# A nanobody interface with a bacterial PIN domain

The target is a bacterial PIN domain-containing protein, possibly a single domain of it. Its binding site combines a nonpolar helical surface with a neighboring pair of aspartates and an arginine.

Target sequence: MRLLLDTHVVLWTLDDSPRLGTRARELMTARGAECFVSAVSFWEIAIKAGLRRKDFRVDADRLIEACLAAGLRLLPFAPAHAIRVARLPRHHADPFDRALVAQALVEPLTLLTRDAKLAPYGSVVRVA

Starting nanobody: EVQLVESGGGLVQAGGSLRLSCVASGIKLKFRRLAWYRQPPGNERDWVATITFLRTNYADSVKGRFTVSRDNAKNTLYLQMNSLEPEDTATYYCWDYREKIWGQGTLVTVSS

In silico complex, binder last:
């Protein structure tokens, strides 16, 4: 299964957080599973670290290294992904989440998330 | 069966260095939150260090002297201990937060 991890799932995976549920762990570790992290997620994290959180002391280079060491594959964000965002129904307002959904539709990938508000986008989203 | 096996302990003079290993079997350490703890003679287990892919954290008493690391290909957790002090004398254990299991421990004795 080719999974696009949403931003929270990336961070919970790298930190082995109990917030990452058993089902998500099973999908990510299943034989032949490929896990991707989008440039969009790095952008979201950089914005949050730059705006408000001292406990988010930004080390973007270390975050990239951590993703690679964990075996996550990096996924660039291309114009085709950006254009697809305009065609999404307005089920969700968060621009980062909308960009991830669009990217998952275009590649294609399955977007793995804990956010049930994304479920209306259909089978492209796996809430786990 | 999931097992953690510590090794690398021994007798060392103050100021010296040791590298401890914790080899896992029955699980893969990838994506795991792992820790080193130590139990000084006659005392409770004290937290030493924790590692994930995202971060490492150390007890104040060892910060700057100890370094935790992992080798996922060897399924092994390491603890590099430098500038050892007699107060570092303890049995050292590795801990997996998800399985909630200990290894058997490896004894480190630091002589003055």
């Amino acid at each position: 299964m080719r999974l696009l991890l949403d931003t929270h799932v990336v961070l919970w995976t790298l930190d082995d957080s109990p917030r990452l549920g058993t089902r998500a762990r099973e999908l990510m570790t299943a034989r032949g599973a490929e896990c991707f992290v989008s440039a969009v997620s790095f952008w979201e994290i950089a914005i949050k670290a730059g705006l408000r959180r001292k406990d988010f002391r930004v080390d973007a280079d270390r975050l990239i290294e951590a993703c690679l060491a964990a075996g996550l594959r990096l996924l660039p964000f291309a114009p085709a992904h950006a254009i697809r965002v305009a065609r999404l129904p307005r089920h969700h307002a968060d621009p980062f989440d909308r960009a991830l959904v669009a990217q998952a539709l275009v590649e294609p990938l399955t977007l793995l998330t804990r956010d049930a508000k994304l479920a209306p986008y259909g089978s492209v989203v796996r809430v786990a | 069966e999931v097992q953690l096996v510590e090794s690398g302990g021994g007798l060392v003079q103050a100021g010296g260095s040791l590298r401890l290993s914790c080899v896992a079997s029955g699980i893969k350490l990838k994506f795991r939150r792992l820790a080193w703890y130590r139990q000084p003679p006659g005392n409770e287990r004290d937290w030493v260090a924790t590692i994930t892919f995202l971060r490492t954290n150390y007890a104040d008493s060892v910060k700057g002297r100890f370094t935790v690391s992992r080798d996922n290909a060897k399924n092994t957790l390491y603890l590099q201990m430098n500038s050892l002090e007699p107060e570092d004398t303890a049995t050292y254990y590795c801990w997996d937060y998800r399985e909630k299991i200990w290894g058997q421990g490896t004894l480190v004795t630091v002589s003055s």

All structures and binding effects here are computed predictions, with no experimental measurement behind them. Residues are numbered sequentially along each chain, not by an antibody scheme. Each round makes replacements in the parent sequence, the best nanobody so far, within its recognition loops CDR1, CDR2 and CDR3.

## The three loops against the helices and aspartates

Round 1 makes Phe53Pro in CDR2. Phe53 rests on target Leu14, Ala69 and Ala70, and shares a backbone hydrogen bond with Leu14. The replacement is predicted to destabilize the complex. Proline keeps only the Leu14 packing, probably because it has neither a backbone NH to donate nor the reach of an aromatic ring.

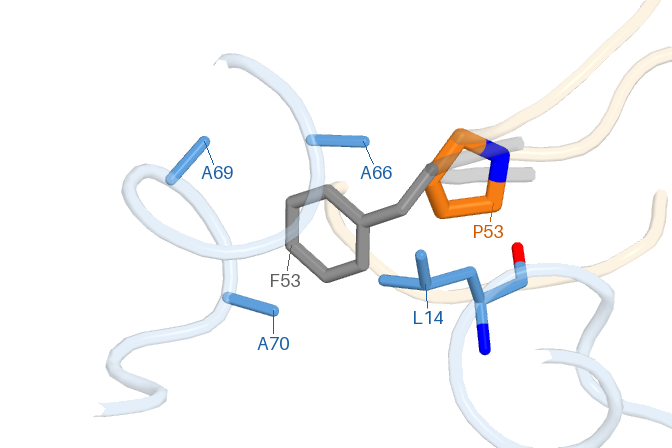
Phe53Pro beside target Leu14, Ala69 and Ala70, with the old side chain gray, the new one orange and target residues blue. Each close-up shows one of several predicted models, with close polar atoms joined by dashes; some don't hold up in repeat predictions, and the text doesn't count them.

Round 2 tests Arg98His in CDR3, where arginine forms a salt bridge with target Asp16 and lies against the like-charged target Arg25. Predicted binding is about the same, and the parent sequence stays. Histidine retains the Arg25 packing, while binder Phe31 gains contact with target Met28. Reduced repulsion may offset the lost salt bridge.

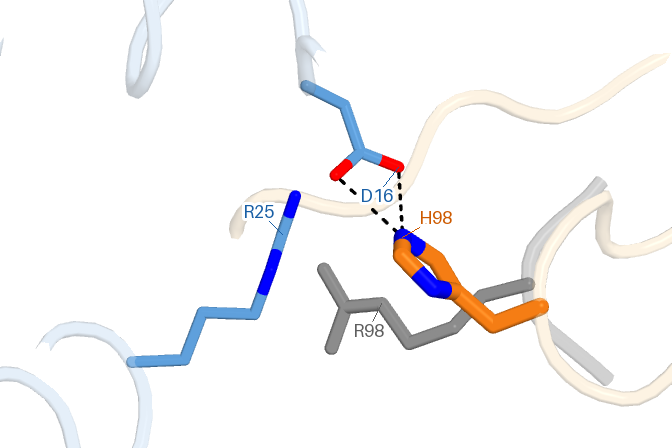
Arg98His beside target Asp16 and Arg25.

Round 3 pairs Arg32Lys with Arg33Lys in CDR1. Arg32 grazes target Asp16, while Arg33 engages both Asp15 and Asp16. The variant is predicted to bind more tightly and becomes the parent sequence. Lys32 remains peripheral, and Lys33 keeps the Asp16 contacts but loses a salt bridge and hydrogen bond to Asp15. Binder Phe31 adds target Met28 and Leu72, so better seating of its ring may explain the gain, though neither replacement can be credited alone.

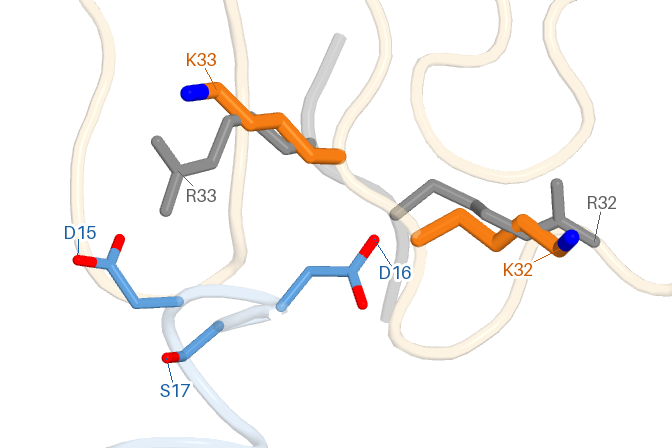
Arg32Lys and Arg33Lys near target Asp15, Asp16 and Ser17.

Round 4, Arg98Glu, reverses the charge facing target Asp16 and Arg25. This is a much poorer predicted binder. No reliable bound arrangement emerges, plausibly because glutamate repels Asp16.

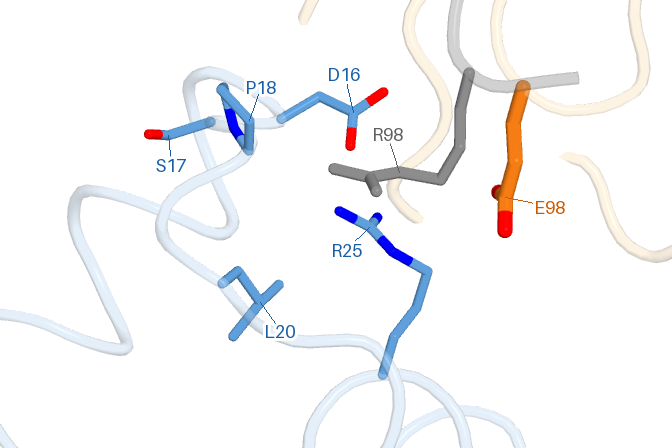
Arg98Glu with target Asp16, Ser17 and Arg25.

Round 5, Phe53Tyr, adds a hydroxyl to the ring covering target Leu14, Ala69 and Ala70. It is predicted to stabilize the complex and is carried forward. Tyrosine preserves those contacts and reaches target Ala66. The wider coverage may outweigh the loss of binder Thr52's hydrogen bond to the Leu14 backbone.

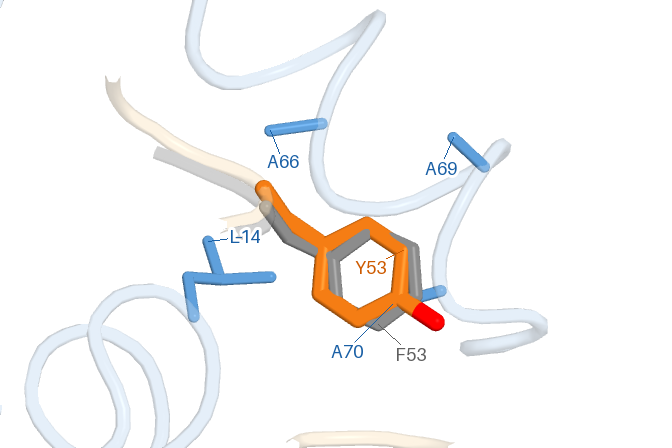
Phe53Tyr against target Leu14, Ala66, Ala69 and Ala70.

In round 6, Thr52Asn replaces a CDR2 residue that touches and hydrogen-bonds to target Asp15. The variant is predicted to bind more weakly. Asparagine makes the same contacts, but binder Tyr53 leaves target Ala66 and binder Arg55 stops packing against Asp15, suggesting that threonine's shape helps position the loop.

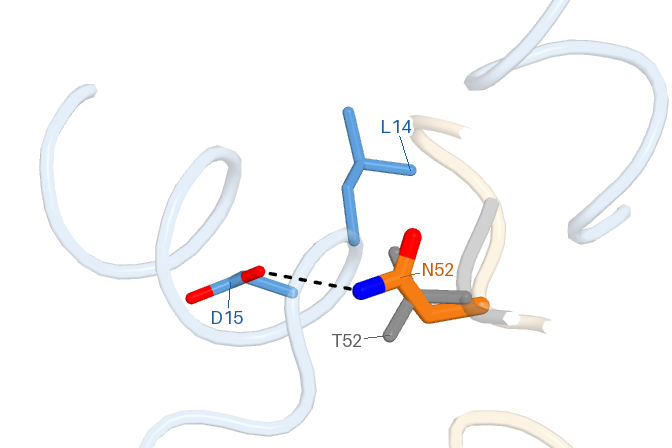
Thr52Asn beside target Leu14 and Asp15.

## The nonpolar patch and its rim

Round 7 makes Phe31Gln in CDR1, whose ring nestles among target Thr13, Met28, Thr29, Ala70 and Leu72. A poorer predicted binder results. Glutamine offers only a hydrogen bond to the Ala70 backbone, and packing thins elsewhere. That bond apparently cannot repay the lost nonpolar contact.

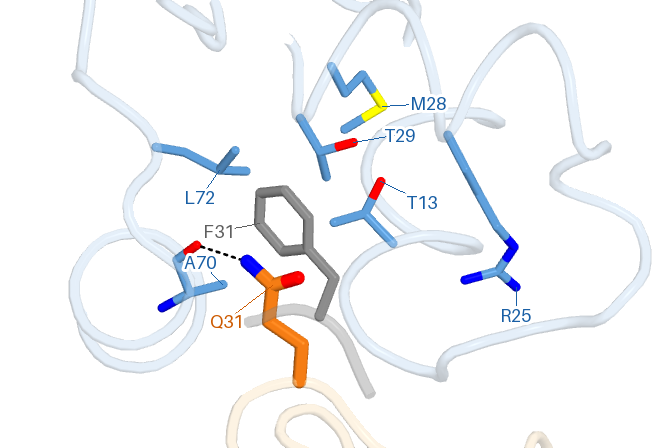
Phe31Gln among target Thr13, Met28, Thr29, Ala70 and Leu72.

Round 8 combines Tyr53Glu and Leu54Ile. Both old residues grip target Leu14, with Tyr53 also covering Ala66, Ala69 and Ala70, and Leu54 touching Asp15. The pair is predicted to destabilize the complex. Ile54 additionally reaches target Arg62, Leu63 and Ala66, and new hydrogen bonds form, but Glu53 misses Ala66 and Ala69. Exchanging a ring for a charge on nonpolar surface may be the cost, although the two effects are not separated.

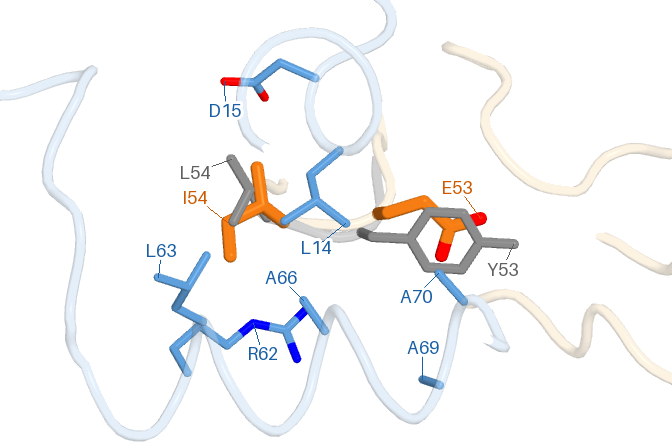
Tyr53Glu and Leu54Ile with target Leu14, Arg62, Leu63, Ala66 and Ala69.

Round 9 tests Arg98Lys. Here arginine hydrogen-bonds to the backbone of target Ser17, besides contacting Asp16 and Arg25. The variant is predicted to bind far more weakly. Lysine loses the salt bridge, hydrogen bond and packing, yet keeps its charge near Arg25. Since histidine is tolerated, a flat group that can lie against Arg25 may matter more than positive charge.

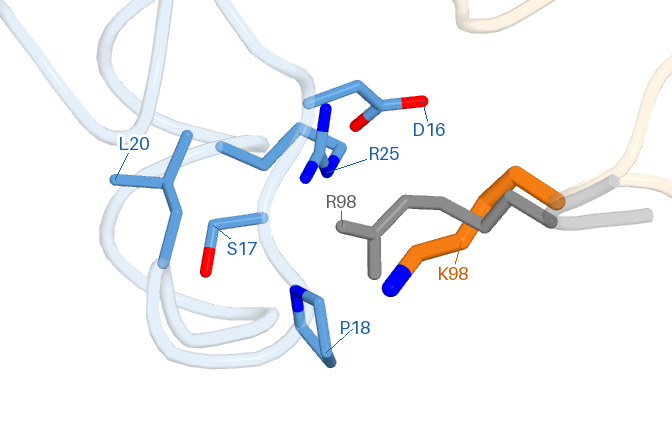
Arg98Lys near target Asp16, Ser17 and Arg25.

Round 10, Lys28Thr, shortens a CDR1 side chain that only brushes target Thr29. This better predicted binder becomes the parent sequence. Threonine settles against Thr29, and the binder's framework Asn72 hydrogen-bonds to the backbone of target Ala69. These gains seem to outweigh the packing lost by binder Tyr53 on target Ala66 and binder Arg55 on target Asp15.

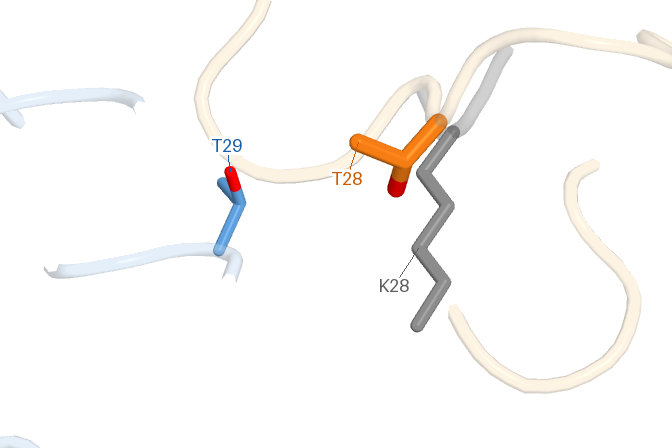
Lys28Thr beside target Thr29.

Round 11 joins Phe31Glu with Lys32Arg. Phe31 occupies its nonpolar patch and now makes a backbone hydrogen bond to target Arg25, which Lys32 also touches. Together the replacements are predicted to destabilize the complex greatly. The nanobody cannot be placed with confidence; a charge in the ring's place is a likely cause, but this round does not isolate it.

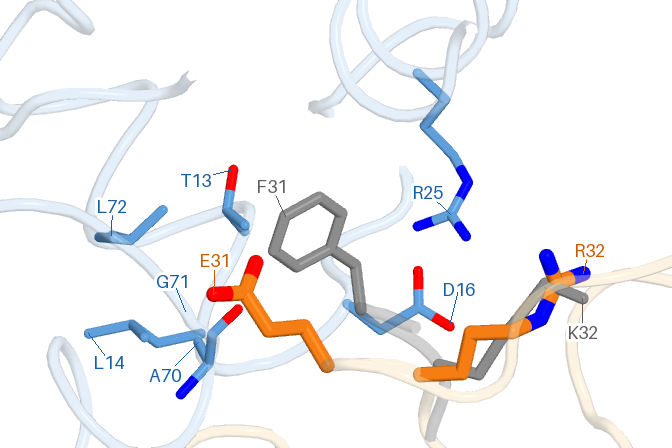
Phe31Glu and Lys32Arg laid onto the parent's pose, near target Thr13, Arg25, Ala70 and Leu72.

## CDR2 at target Leu14 and Asp15, and neighboring CDR1

Round 12 makes Leu54Met, where leucine leans on target Leu14 and Asp15. Predicted binding is essentially unchanged, so leucine stays. Met54 adds a backbone hydrogen bond with Leu14 and reaches target Leu63, and binder Tyr53 regains target Ala66. Binder Asn72 loses its hydrogen bond, however, which may cancel the gains.

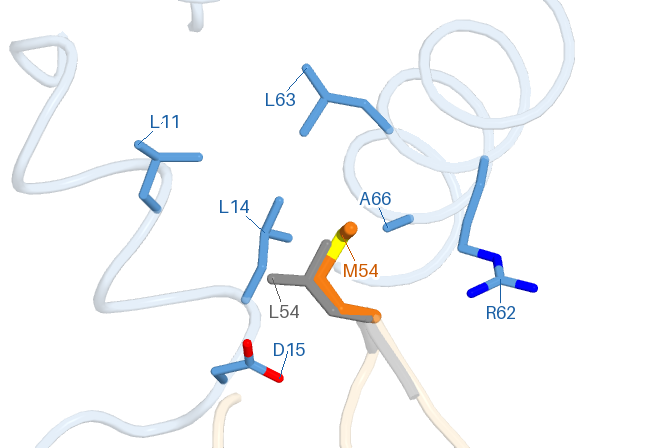
Leu54Met with target Leu14, Asp15 and Leu63.

In round 13, Tyr53Phe and Leu54Asp alter the pair spanning target Leu14, Asp15, Ala69 and Ala70. The variant is predicted to bind much more weakly, and has no dependable bound structure. Phenylalanine is accommodated in the starting design, so suspicion falls on aspartate, which would put a negative charge beside Asp15.

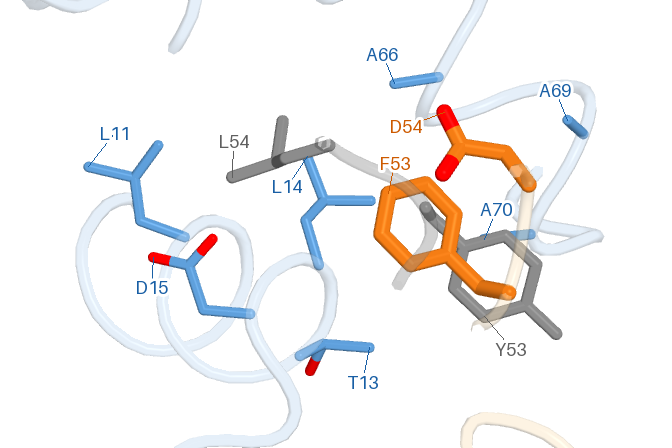
Tyr53Phe and Leu54Asp near target Leu14, Asp15, Ala69 and Ala70.

Round 14, Thr52Gly, removes a side chain that touches and hydrogen-bonds to target Asp15. The replacement is predicted to destabilize the complex. Glycine merely skims target Leu14, and binder Leu54 also loses Asp15, consistent with a less well supported loop.

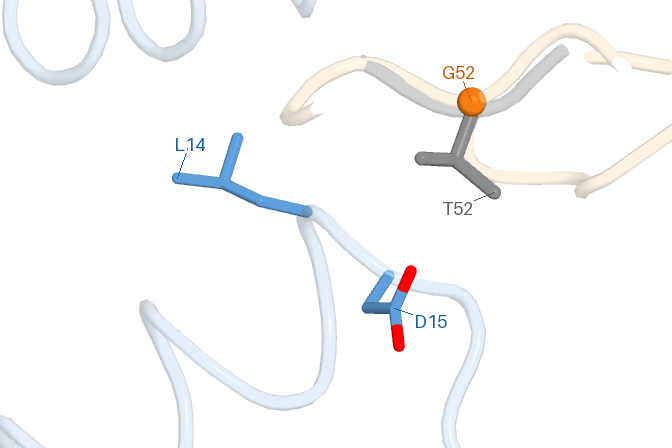
Thr52Gly beside target Leu14 and Asp15.

Round 15 makes Phe31Glu alone, replacing the ring among target Thr13, Met28, Thr29, Ala70 and Leu72. It gives a far poorer predicted binder, with no trustworthy placement on the target. Glutamate is thus damaging even without Lys32Arg, probably because burying a carboxylate here is costly.

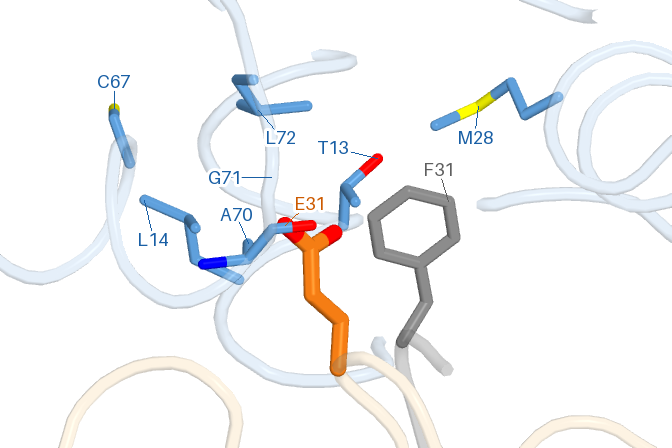
Phe31Glu laid onto the parent's pose, among target Thr13, Met28, Ala70 and Leu72.

Round 16 combines Thr52Pro and Arg55Ser. Both old residues hold target Asp15, threonine by a hydrogen bond and arginine by a salt bridge. The variant is predicted to bind more weakly. Pro52 keeps only packing, while Ser55 hydrogen-bonds to Asp15 through backbone and side chain. These neutral bonds may not make up for those lost, though either replacement could be responsible.

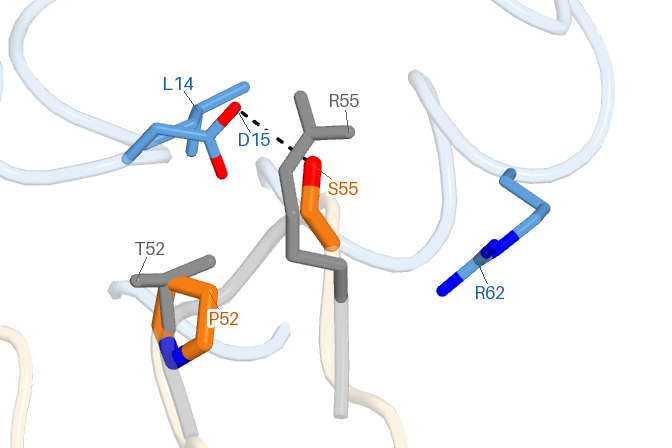
Thr52Pro and Arg55Ser with target Leu14, Asp15 and Arg62.

Round 17 pairs Lys30Ala with Thr52Ile. The Lys30 backbone hydrogen-bonds to target Arg25, and Thr52 to target Asp15. The combination is predicted to destabilize the complex severely. Both new residues make only glancing contact, binder Lys32 leaves Arg25, and binder Tyr53 loses its backbone bond with target Leu14. Both loops appear to shift, perhaps partly because isoleucine lacks threonine's hydroxyl.

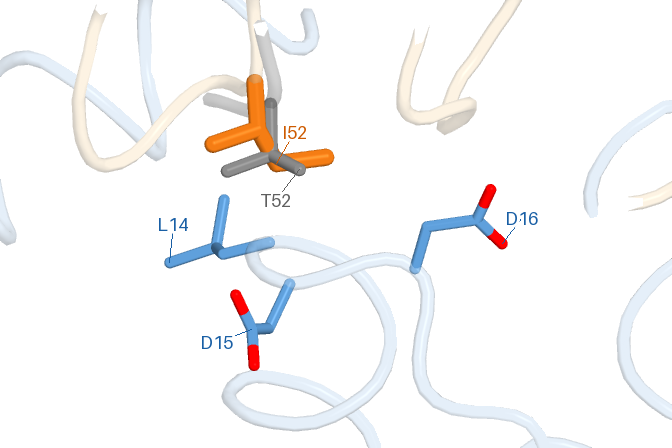
Thr52Ile near target Leu14, Asp15 and Asp16.

Round 18, Tyr53Arg, replaces the ring lying across target Leu14, Ala69 and Ala70. The result is a much poorer predicted binder. Arginine holds Leu14 but loses both alanines, and CDR1 gives up contacts with target Arg25 and Thr29. A flexible, charged side chain seems ill suited to this nonpolar surface.

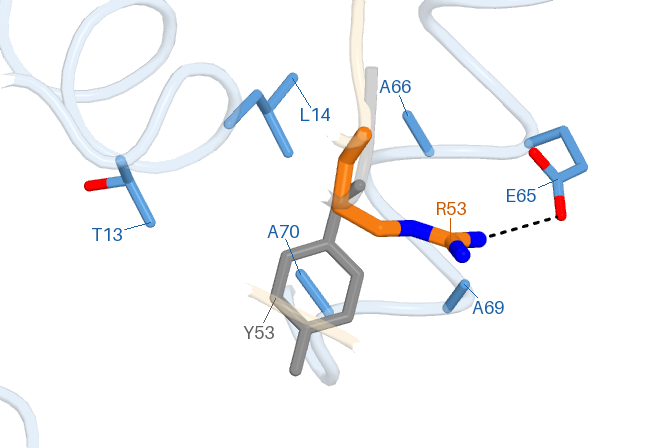
Tyr53Arg against target Leu14, Ala69 and Ala70.

## The interface as a whole

The best design comes from round 10 and carries Lys28Thr, Arg32Lys, Arg33Lys and Phe53Tyr. It is predicted to bind far more tightly than the starting nanobody, through a confidently modelled interface.

Final nanobody: EVQLVESGGGLVQAGGSLRLSCVASGITLKFKKLAWYRQPPGNERDWVATITYLRTNYADSVKGRFTVSRDNAKNTLYLQMNSLEPEDTATYYCWDYREKIWGQGTLVTVSS

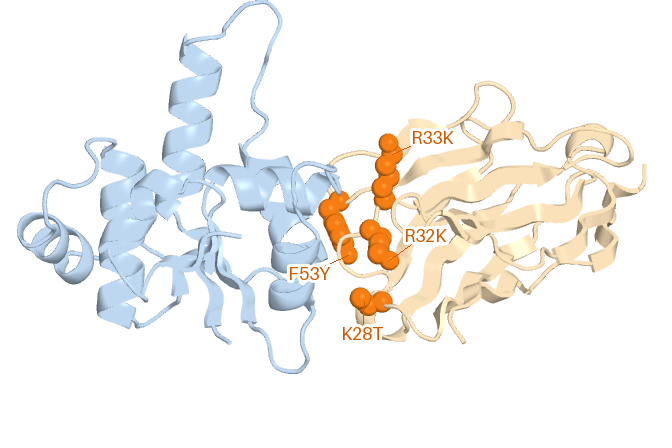
The final complex, with the target pale blue, the binder pale orange and side chains that differ from the start as orange spheres.

The predictions favor two aromatic anchors on the binder: Phe31 in the patch around target Met28 and Leu72, and tyrosine, ahead of phenylalanine, at position 53 across target Leu14, Ala69 and Ala70. Around target Asp15, they favor the small hydrogen-bonding Thr52, a nonpolar leucine or methionine at 54, and probably the salt bridge of Arg55. Binder position 98 suits arginine or histidine, both able to lie against target Arg25. In CDR1, compact Thr28 and the lysine pair at 32 and 33 are preferred.

The predictions disfavor polar or charged substitutes for the aromatic rings, proline at 53, glycine or asparagine at 52, glutamate or lysine at 98, and probably an acid at 54. New hydrogen bonds do not appear to compensate for uncovering this target's nonpolar surface.